The target is an HTH LytTR-type domain-containing protein from Phocaeicola.

Target sequence: MRITLSDQKFLPLFDTIIETHLMNTFNVMPNYLTVSNNTILVRVLDTGIVYISSDGSYTTMKLINGEEYTFSFNLSAFEKIIEQQLKDHASIFIRVGRSLVINSNFIYVININKQELILADTKTSAKFILHVSKEALKVLKSLVEKSII

Starting nanobody, numbered sequentially along the chain: DVQLVESGGGSVQAGGSLRLSCAASGKTFSRYTFGWFRQAPGKEREGVAAGNPYFGRTYYADSVKGRFTVSLDNAENTVYLQMNSLKPEDTALYYCAARRLSIGSPLEPEDYAYWGQGTQVTVSS

The predicted pose of the binder on its target:
């Protein structure tokens, strides 16, 4: 059998591409996270989330545009939402200790001696400076060096 | 999702050894932190040991330090718990669990998303 496949798969592929584009434009973009309660709904791209932090009772999601949204559930519950909705894309989010989840795509500077983690978007010059233990920073640096994250 | 299947439980005399295995299937092994947990009748589930495939950094409950060793085989997607110098108080249902990669002390059961069915370890005096 000749494997041209161009005529049969080509036309449906074009239709699928057009339909996918329209859906992404008007309905749902891939990799959205939706977090809501009785009064508010926040829908954001995974690439728009910089970090999530918790004080034990409340969890705050920090966005690349500098906005914050706080919810009354803990960090572990937030992580379950991430896992459930983002599936394989959830792997960009790394738990650091008890109180922090970071988006590893934004890792910019790891300064062990200063106990600083700087998350940044090079396109927008947004910068976020986090205080992190030396022990956690050593591990994080190693993960980046080994291209695990 | 990742699926976890424990094996290697059984009965052993005090002072003996057992090796538990946890076969992980699904997405890549490198995306997860793995932990061993146990639950004795009438008690809460407690963390025993945990590790990550790439770090060699391991964590142990104080009650098992020096006796238990967690190890990981990336080629076989398998987590092991070597249990030496077993005591009757180690008798419990042992679970393998997984969560997305975590940096820090990973012995809290509430932080784990995926769980195996458990394998029984019984240590007689």
């Amino acid at each position: 059998m000749r494997i041209t496949l161009s005529d049969q798969k080509f036309l449906p592929l074009f239709d699928t591409i057009i339909e996918t584009h329209l859906m992404n434009t008007f309905n749902v973009m891939p990799n959205y996270l939706t977090v809501s309660n009785n009064t508010i709904l926040v829908r954001v791209l995974d690439t728009g989330i910089v970090y999530i932090s918790s004080d034990g009772s409340y969890t705050t999601m920090k966005l690349i545009n500098g906005e914050e949204y706080t919810f009354s559930f803990n960090l572990s519950a937030f992580e379950k939402i991430i896992e459930q909705q983002l599936k394989d894309h959830a792997s960009i989010f790394i738990r650091v200790g008890r109180s922090l989840v970071i988006n590893s795509n934004f890792i910019y500077v790891i300064n062990i001696n200063k106990q600083e983690l700087i998350l940044a978007d090079t396109k927008t010059s947004a910068k976020f400076i986090l205080h992190v233990s030396k022990e956690a920073l050593k591990v994080l640096k190693s993960l980046v060096e080994k291209s695990i994250i | 999702d990742v699926q976890l299947v424990e094996s290697g439980g059984g009965s052993v005399q005090a002072g003996g050894s057992l090796r538990l295995s946890c076969a992980a299937s699904g997405k890549t092994f490198s995306r997860y932190t793995f932990g061993w947990f146990r639950q004795a009748p009438g008690k809460e589930r407690e963390g025993v040991a945990a590790g990550n495939p790439y770090f060699g950094r391991t964590y142990y409950a104080d009650s098992v330090k020096g006796r238990f060793t967690v190890s990981l085989d990336n080629a076989e997607n398998t987590v092991y718990l070597q249990m030496n110098s077993l005591k009757p108080e180690d008798t419990a249902l042992y679970y393998c669990a997984a969560r997305r990669l975590s940096i820090g002390s990973p012995l809290e059961p509430e932080d784990y998303a995926y769980w195996g069915q458990g394998t029984q370890v019984t240590v007689s005096s």

All structures and changes in binding described here are predictions, not measurements.

## Design 1: F55Y

The edit F55Y, in the binder's CDR2, leaves the score about level. Phenylalanine lies against V139, S142 and L143 on a target helix, and tyrosine keeps the two hydrophobic contacts while losing S142. Its hydroxyl finds no partner, and F55 stays.

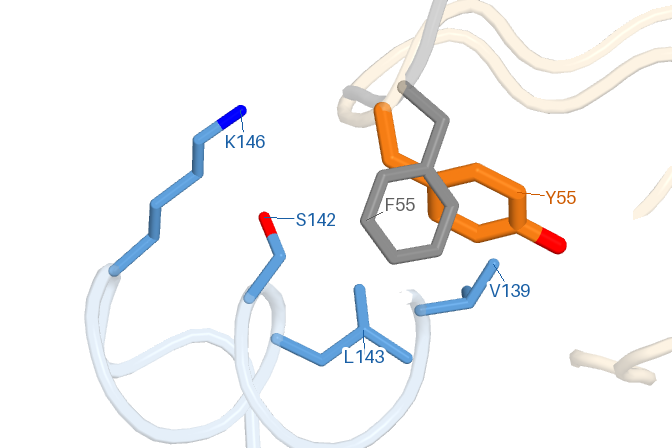
F55Y beside target V139, S142, L143 and K146, with the old side chain gray, the new one orange and target residues blue. In every panel, a dashed line is a polar contact in that particular model; only those that persist from model to model count as bonds in the text.

## Design 2: K27R

With K27R in CDR1, the design is neither superior nor inferior to the starting nanobody. Lysine has no steady contact with the target, whereas arginine forms a salt bridge with target D88. An exposed ion pair may gain little over hydration, and the edit is not kept.

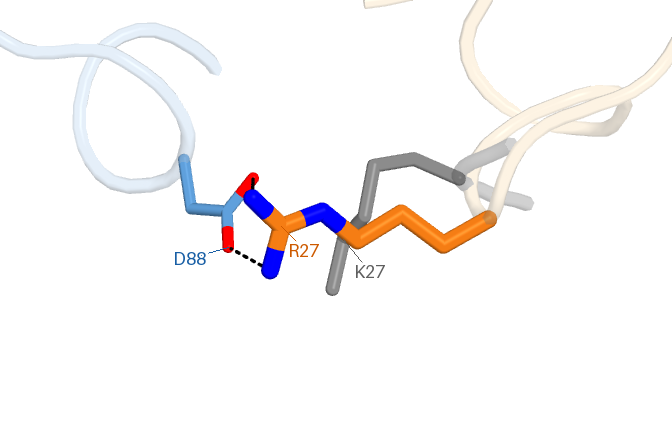
K27R near target D88.

## Design 3: K27P

K27P, at the same position, is inferior by the score. Neither lysine nor proline holds a steady target contact, so contacts do not explain the result. Proline may restrict the CDR1 backbone unfavorably.

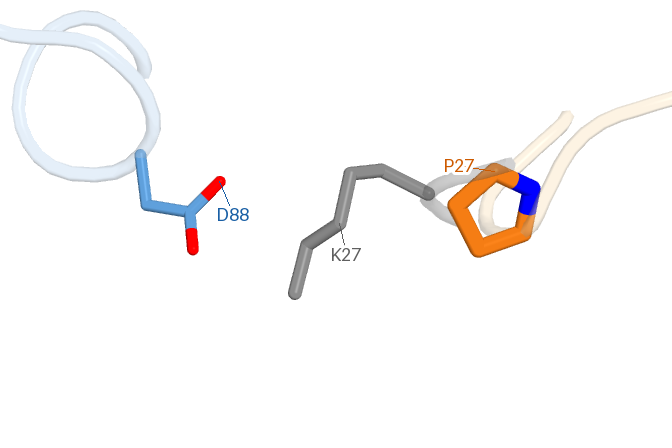
K27P near target D88.

## Design 4: S102Y

The CDR3 edit S102Y gives a superior score. Serine touches only target R95, while tyrosine rests against both R95 and G97 and hydrogen-bonds to the G97 backbone. A flat ring probably suits the surface offered by an arginine and a glycine, which has no side chain in the way. This becomes the best design so far.

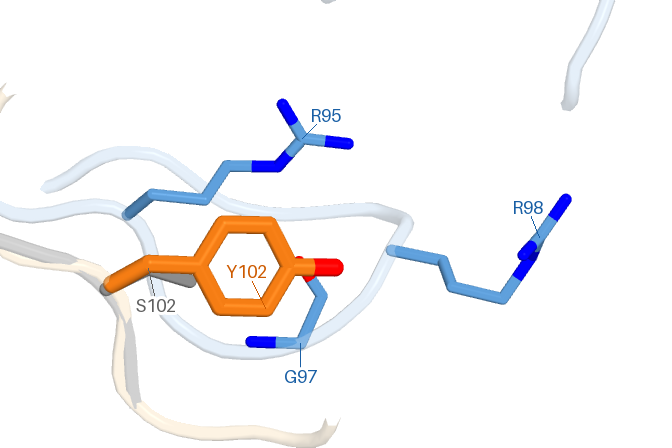
S102Y with target R95, G97 and R98.

## Design 5: E110V

By the score, E110V in CDR3 is inferior to the best design so far. Neither side chain contacts the target steadily, although binder R99 loses its packing on target R95. The effect may be indirect, with a branched hydrophobic residue altering the loop's shape. E110 stays.

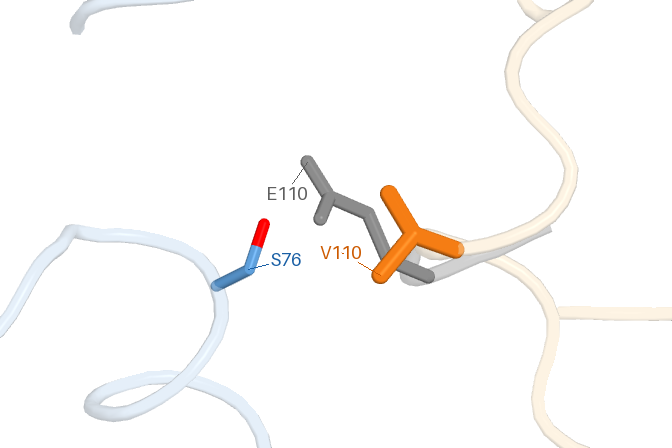
E110V near target S76.

## Design 6: L101Q

L101Q makes the design far inferior by the score. In CDR3, leucine packs against target I94 and L143, and its backbone hydrogen-bonds with that of R95. With glutamine, the complex cannot be modelled with confidence. A polar amide is probably a poor fit for this hydrophobic surface, so leucine remains.

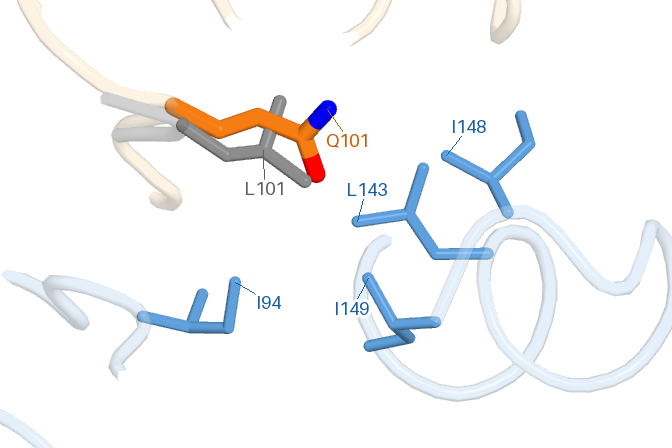
L101Q with target I94, L143, I148 and I149.

## Design 7: R100M

R100M, also in CDR3, is far superior by the score. Arginine forms salt bridges with target E79 and E83, packs against E83 and A90, and hydrogen-bonds to the F93 backbone. Methionine gives these up and settles among target E79, I82, F93, I94, R95 and V101, between a helix and the strands. Burying a flexible, nonpolar chain there appears to be worth more than the ion pairs.

Other contacts shift too. Binder R31 gains a hydrogen bond to target S104, the binder's E110 backbone bonds to target K80, and binder A113 meets target E83. Among the losses is the hydrogen bond from binder Y102 to target G97. The best design so far now carries R100M/S102Y.

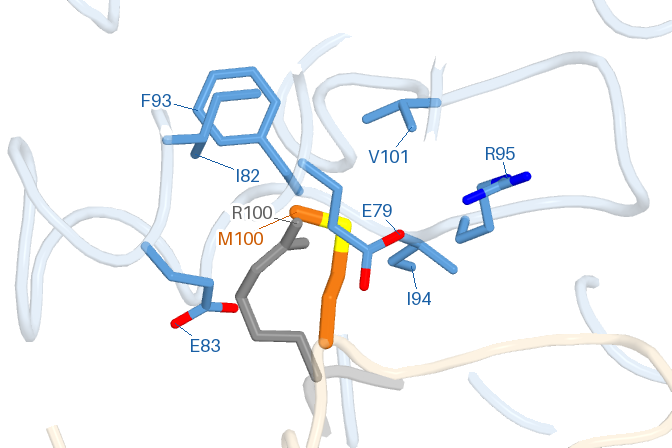
R100M with target E79, I82, E83, F93, I94, R95 and V101.

## Design 8: I103W

The score marks I103W as far inferior. This CDR3 isoleucine fits among target I94, V96, A136, V139 and L140, while its backbone pairs with R95 and G97. The tryptophan variant has no reliable predicted placement on the target. Its double ring is probably too large for the pocket, and it is dropped.

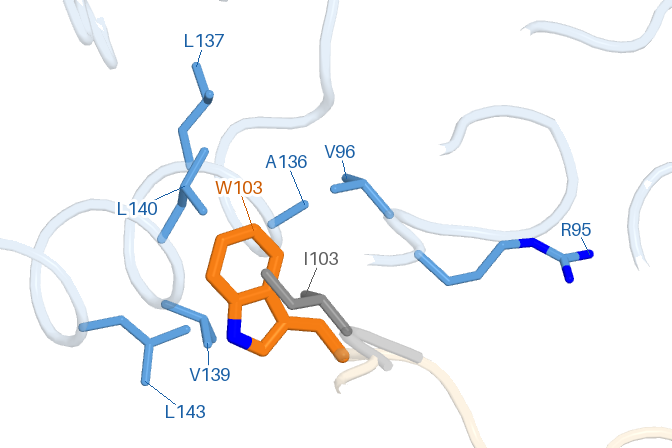
I103W laid onto the earlier design's pose, with target R95, V96, A136, L137, V139, L140 and L143.

## Design 9: F55L

F55L scores on a par with the best design so far. Leucine covers target V139 and L143 just as phenylalanine does. Together with the tyrosine result, this suggests that the position needs no aromatic ring to cover this patch. F55 is retained.

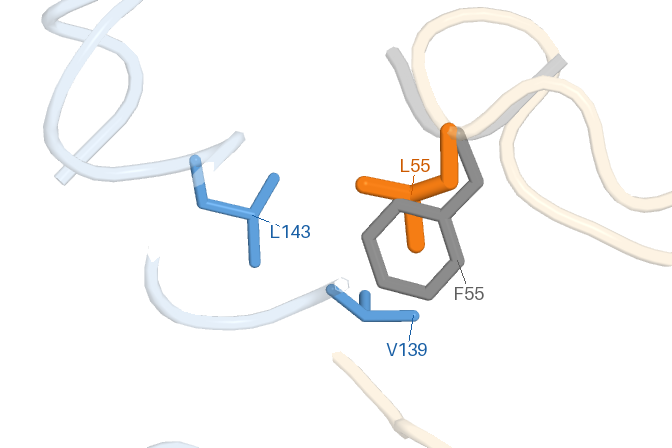
F55L beside target V139 and L143.

## Design 10: Y114D

Y114D, at the end of CDR3, yields an inferior score. Tyrosine both leans on target E83 and hydrogen-bonds to it, whereas aspartate places a negative charge near that glutamate. Binder M100 also shifts toward E83, losing target I82, I94 and R95. Repulsion and poorer packing probably both contribute, and Y114 stays.

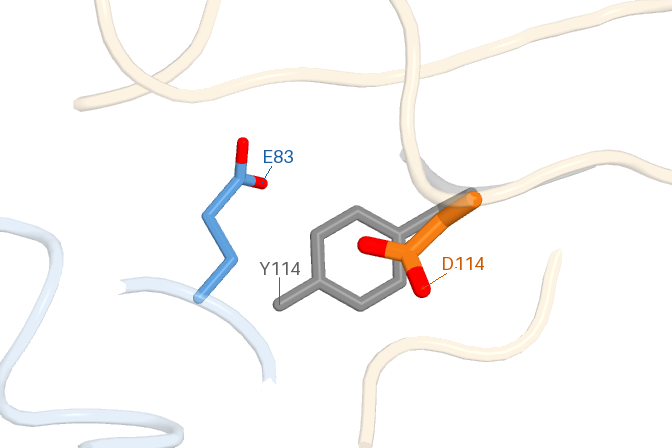
Y114D beside target E83.

## Design 11: I103V

With I103V, the design is far inferior by the score. Valine keeps the backbone bonds to target R95 and G97 and still touches V96, A136, V139 and L140, but no longer reaches I94. Binder R31 gains a hydrogen bond to the target's I148 backbone. The penalty is large for one methylene group and, alongside tryptophan, suggests a pocket with strict size requirements. Isoleucine is kept.

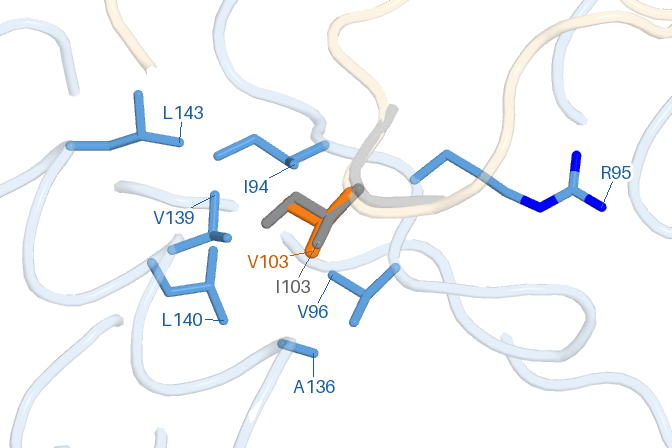
I103V with target I94, R95, V96, A136, V139, L140 and L143.

## Design 12: T28D

The CDR1 edit T28D is inferior by the score. Threonine sits against target S91, which aspartate only grazes. Farther off, binder M100 trades target R95 for E83, binder A113 leaves E83, and binder Y114 loses its hydrogen bond to it. The edit may nudge the whole binder out of position, so T28 remains.

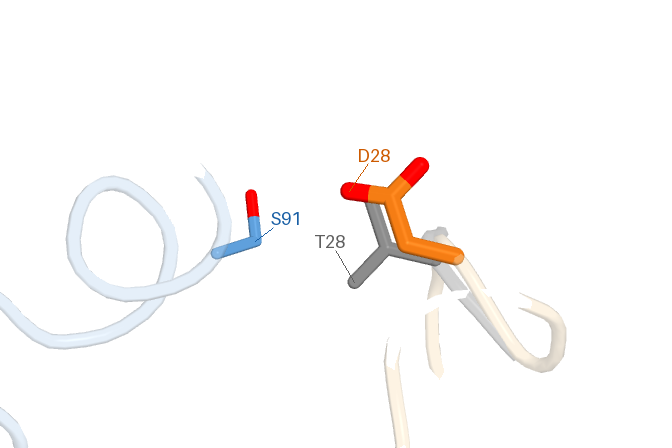
T28D beside target S91.

## Design 13: R99Q

For R99Q in CDR3, the score is far inferior. Arginine forms a salt bridge with target E79, despite lying near the like charge of target R95. Glutamine makes little contact with either. Binder Y32 picks up target E83 and the M100 backbone bonds to E79, but binder R31 loses its hydrogen bonds to target S91 and S104 and its packing on I149. The salt bridge may help orient the binder, and R99 stays.

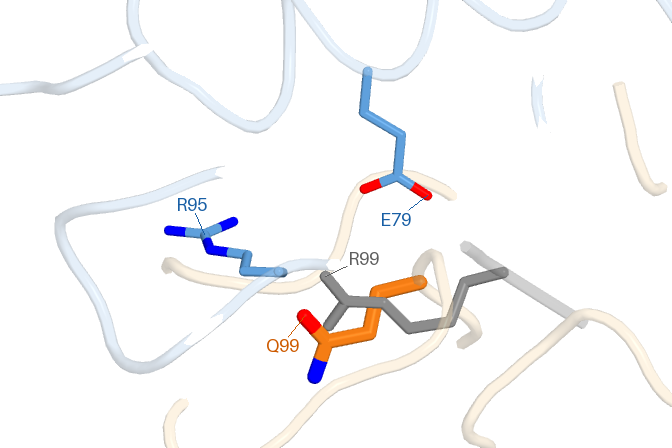
R99Q with target E79 and R95.

## Design 14: R31N

R31N in CDR1 proves far inferior by the score. Arginine packs along target S91, I148 and I149 and hydrogen-bonds to S104 and the S91 backbone. Asparagine retains only the packing on S91, and binder A113 and Y114 both lose target E83. It seems too short to span this site, so arginine is retained.

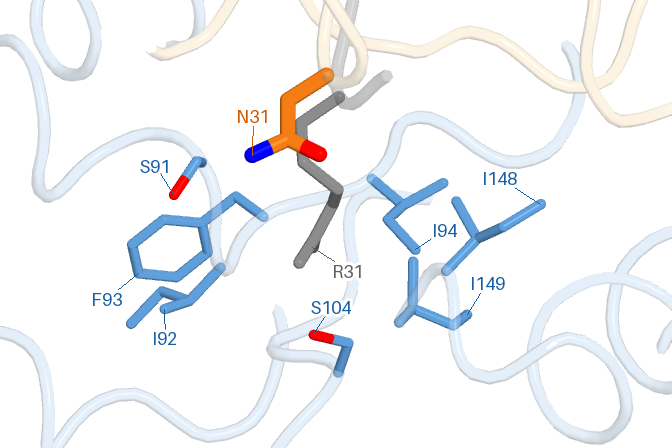
R31N with target S91, I92, F93, I94, S104, I148 and I149.

## Design 15: R99L

R99L scores as inferior to the best design so far. Leucine loses arginine's salt bridge to target E79 and hardly meets E79 or R95. Binder Y32 and M100 gain the same contacts as with glutamine, while binder R31 loses target S104 and I149, and the binder's Y54 backbone loses its bond to target K146. Both neutral replacements do worse, suggesting that pairing with E79 outweighs any repulsion from R95.

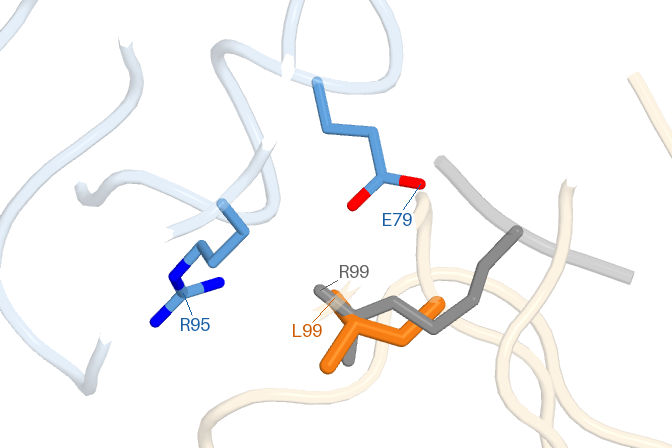
R99L with target E79 and R95.

## Design 16: Y102R

Y102R is far inferior by the score. Tyrosine lies against target R95 and G97, whereas arginine gives no confidently predicted complex. A positive charge near target R95 and R98 is a plausible cause, since neutral serine and tyrosine are both accommodated. Y102 stays.

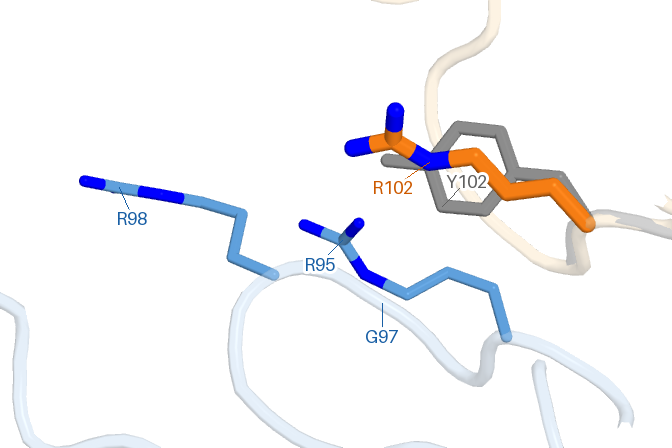
Y102R with target R95, G97 and R98.

## The final design

The best design overall carries R100M/S102Y. It is far superior to the starting nanobody by the score, and its interface is predicted with confidence.

Final sequence: DVQLVESGGGSVQAGGSLRLSCAASGKTFSRYTFGWFRQAPGKEREGVAAGNPYFGRTYYADSVKGRFTVSLDNAENTVYLQMNSLKPEDTALYYCAARMLYIGSPLEPEDYAYWGQGTQVTVSS

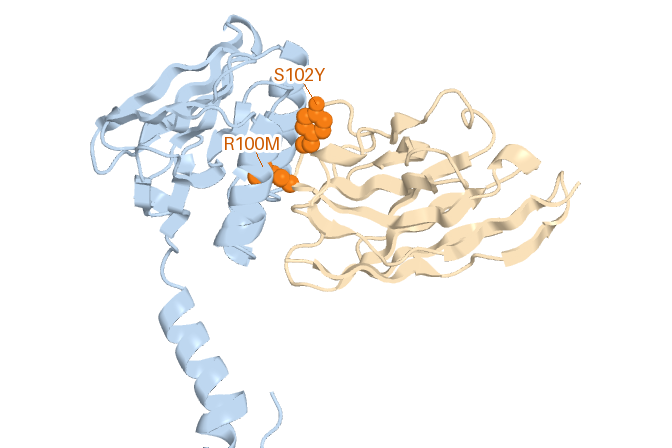
The whole final complex, with the target pale blue, the binder pale orange and the side chains changed by R100M/S102Y as orange spheres.

## What this target wants

The predictions favor an interface built on binder residues 99 to 103, with backbone hydrogen bonds from L101 and I103 to target R95 and G97. Position 100 benefits from methionine, nonpolar and flexible, against target I82, F93, I94 and V101. Position 101 favors hydrophobic leucine against I94, position 102 a neutral tyrosine ring over R95 and G97, and position 103 isoleucine in the pocket between strand and helix.

Around this core, the predictions favor binder R99 paired with target E79, the long reach of binder R31 to target S91 and S104, and binder Y114 against target E83. Binder T28 and E110 are better left in place. Position 55 accepts phenylalanine, tyrosine or leucine, and position 27 lysine or arginine.

The edits to avoid, on these predictions, are a polar side chain at 101, a positive charge at 102, a larger or smaller residue at 103, a neutral one at 99, a short one at 31, aspartate at 28 or 114, and proline at 27.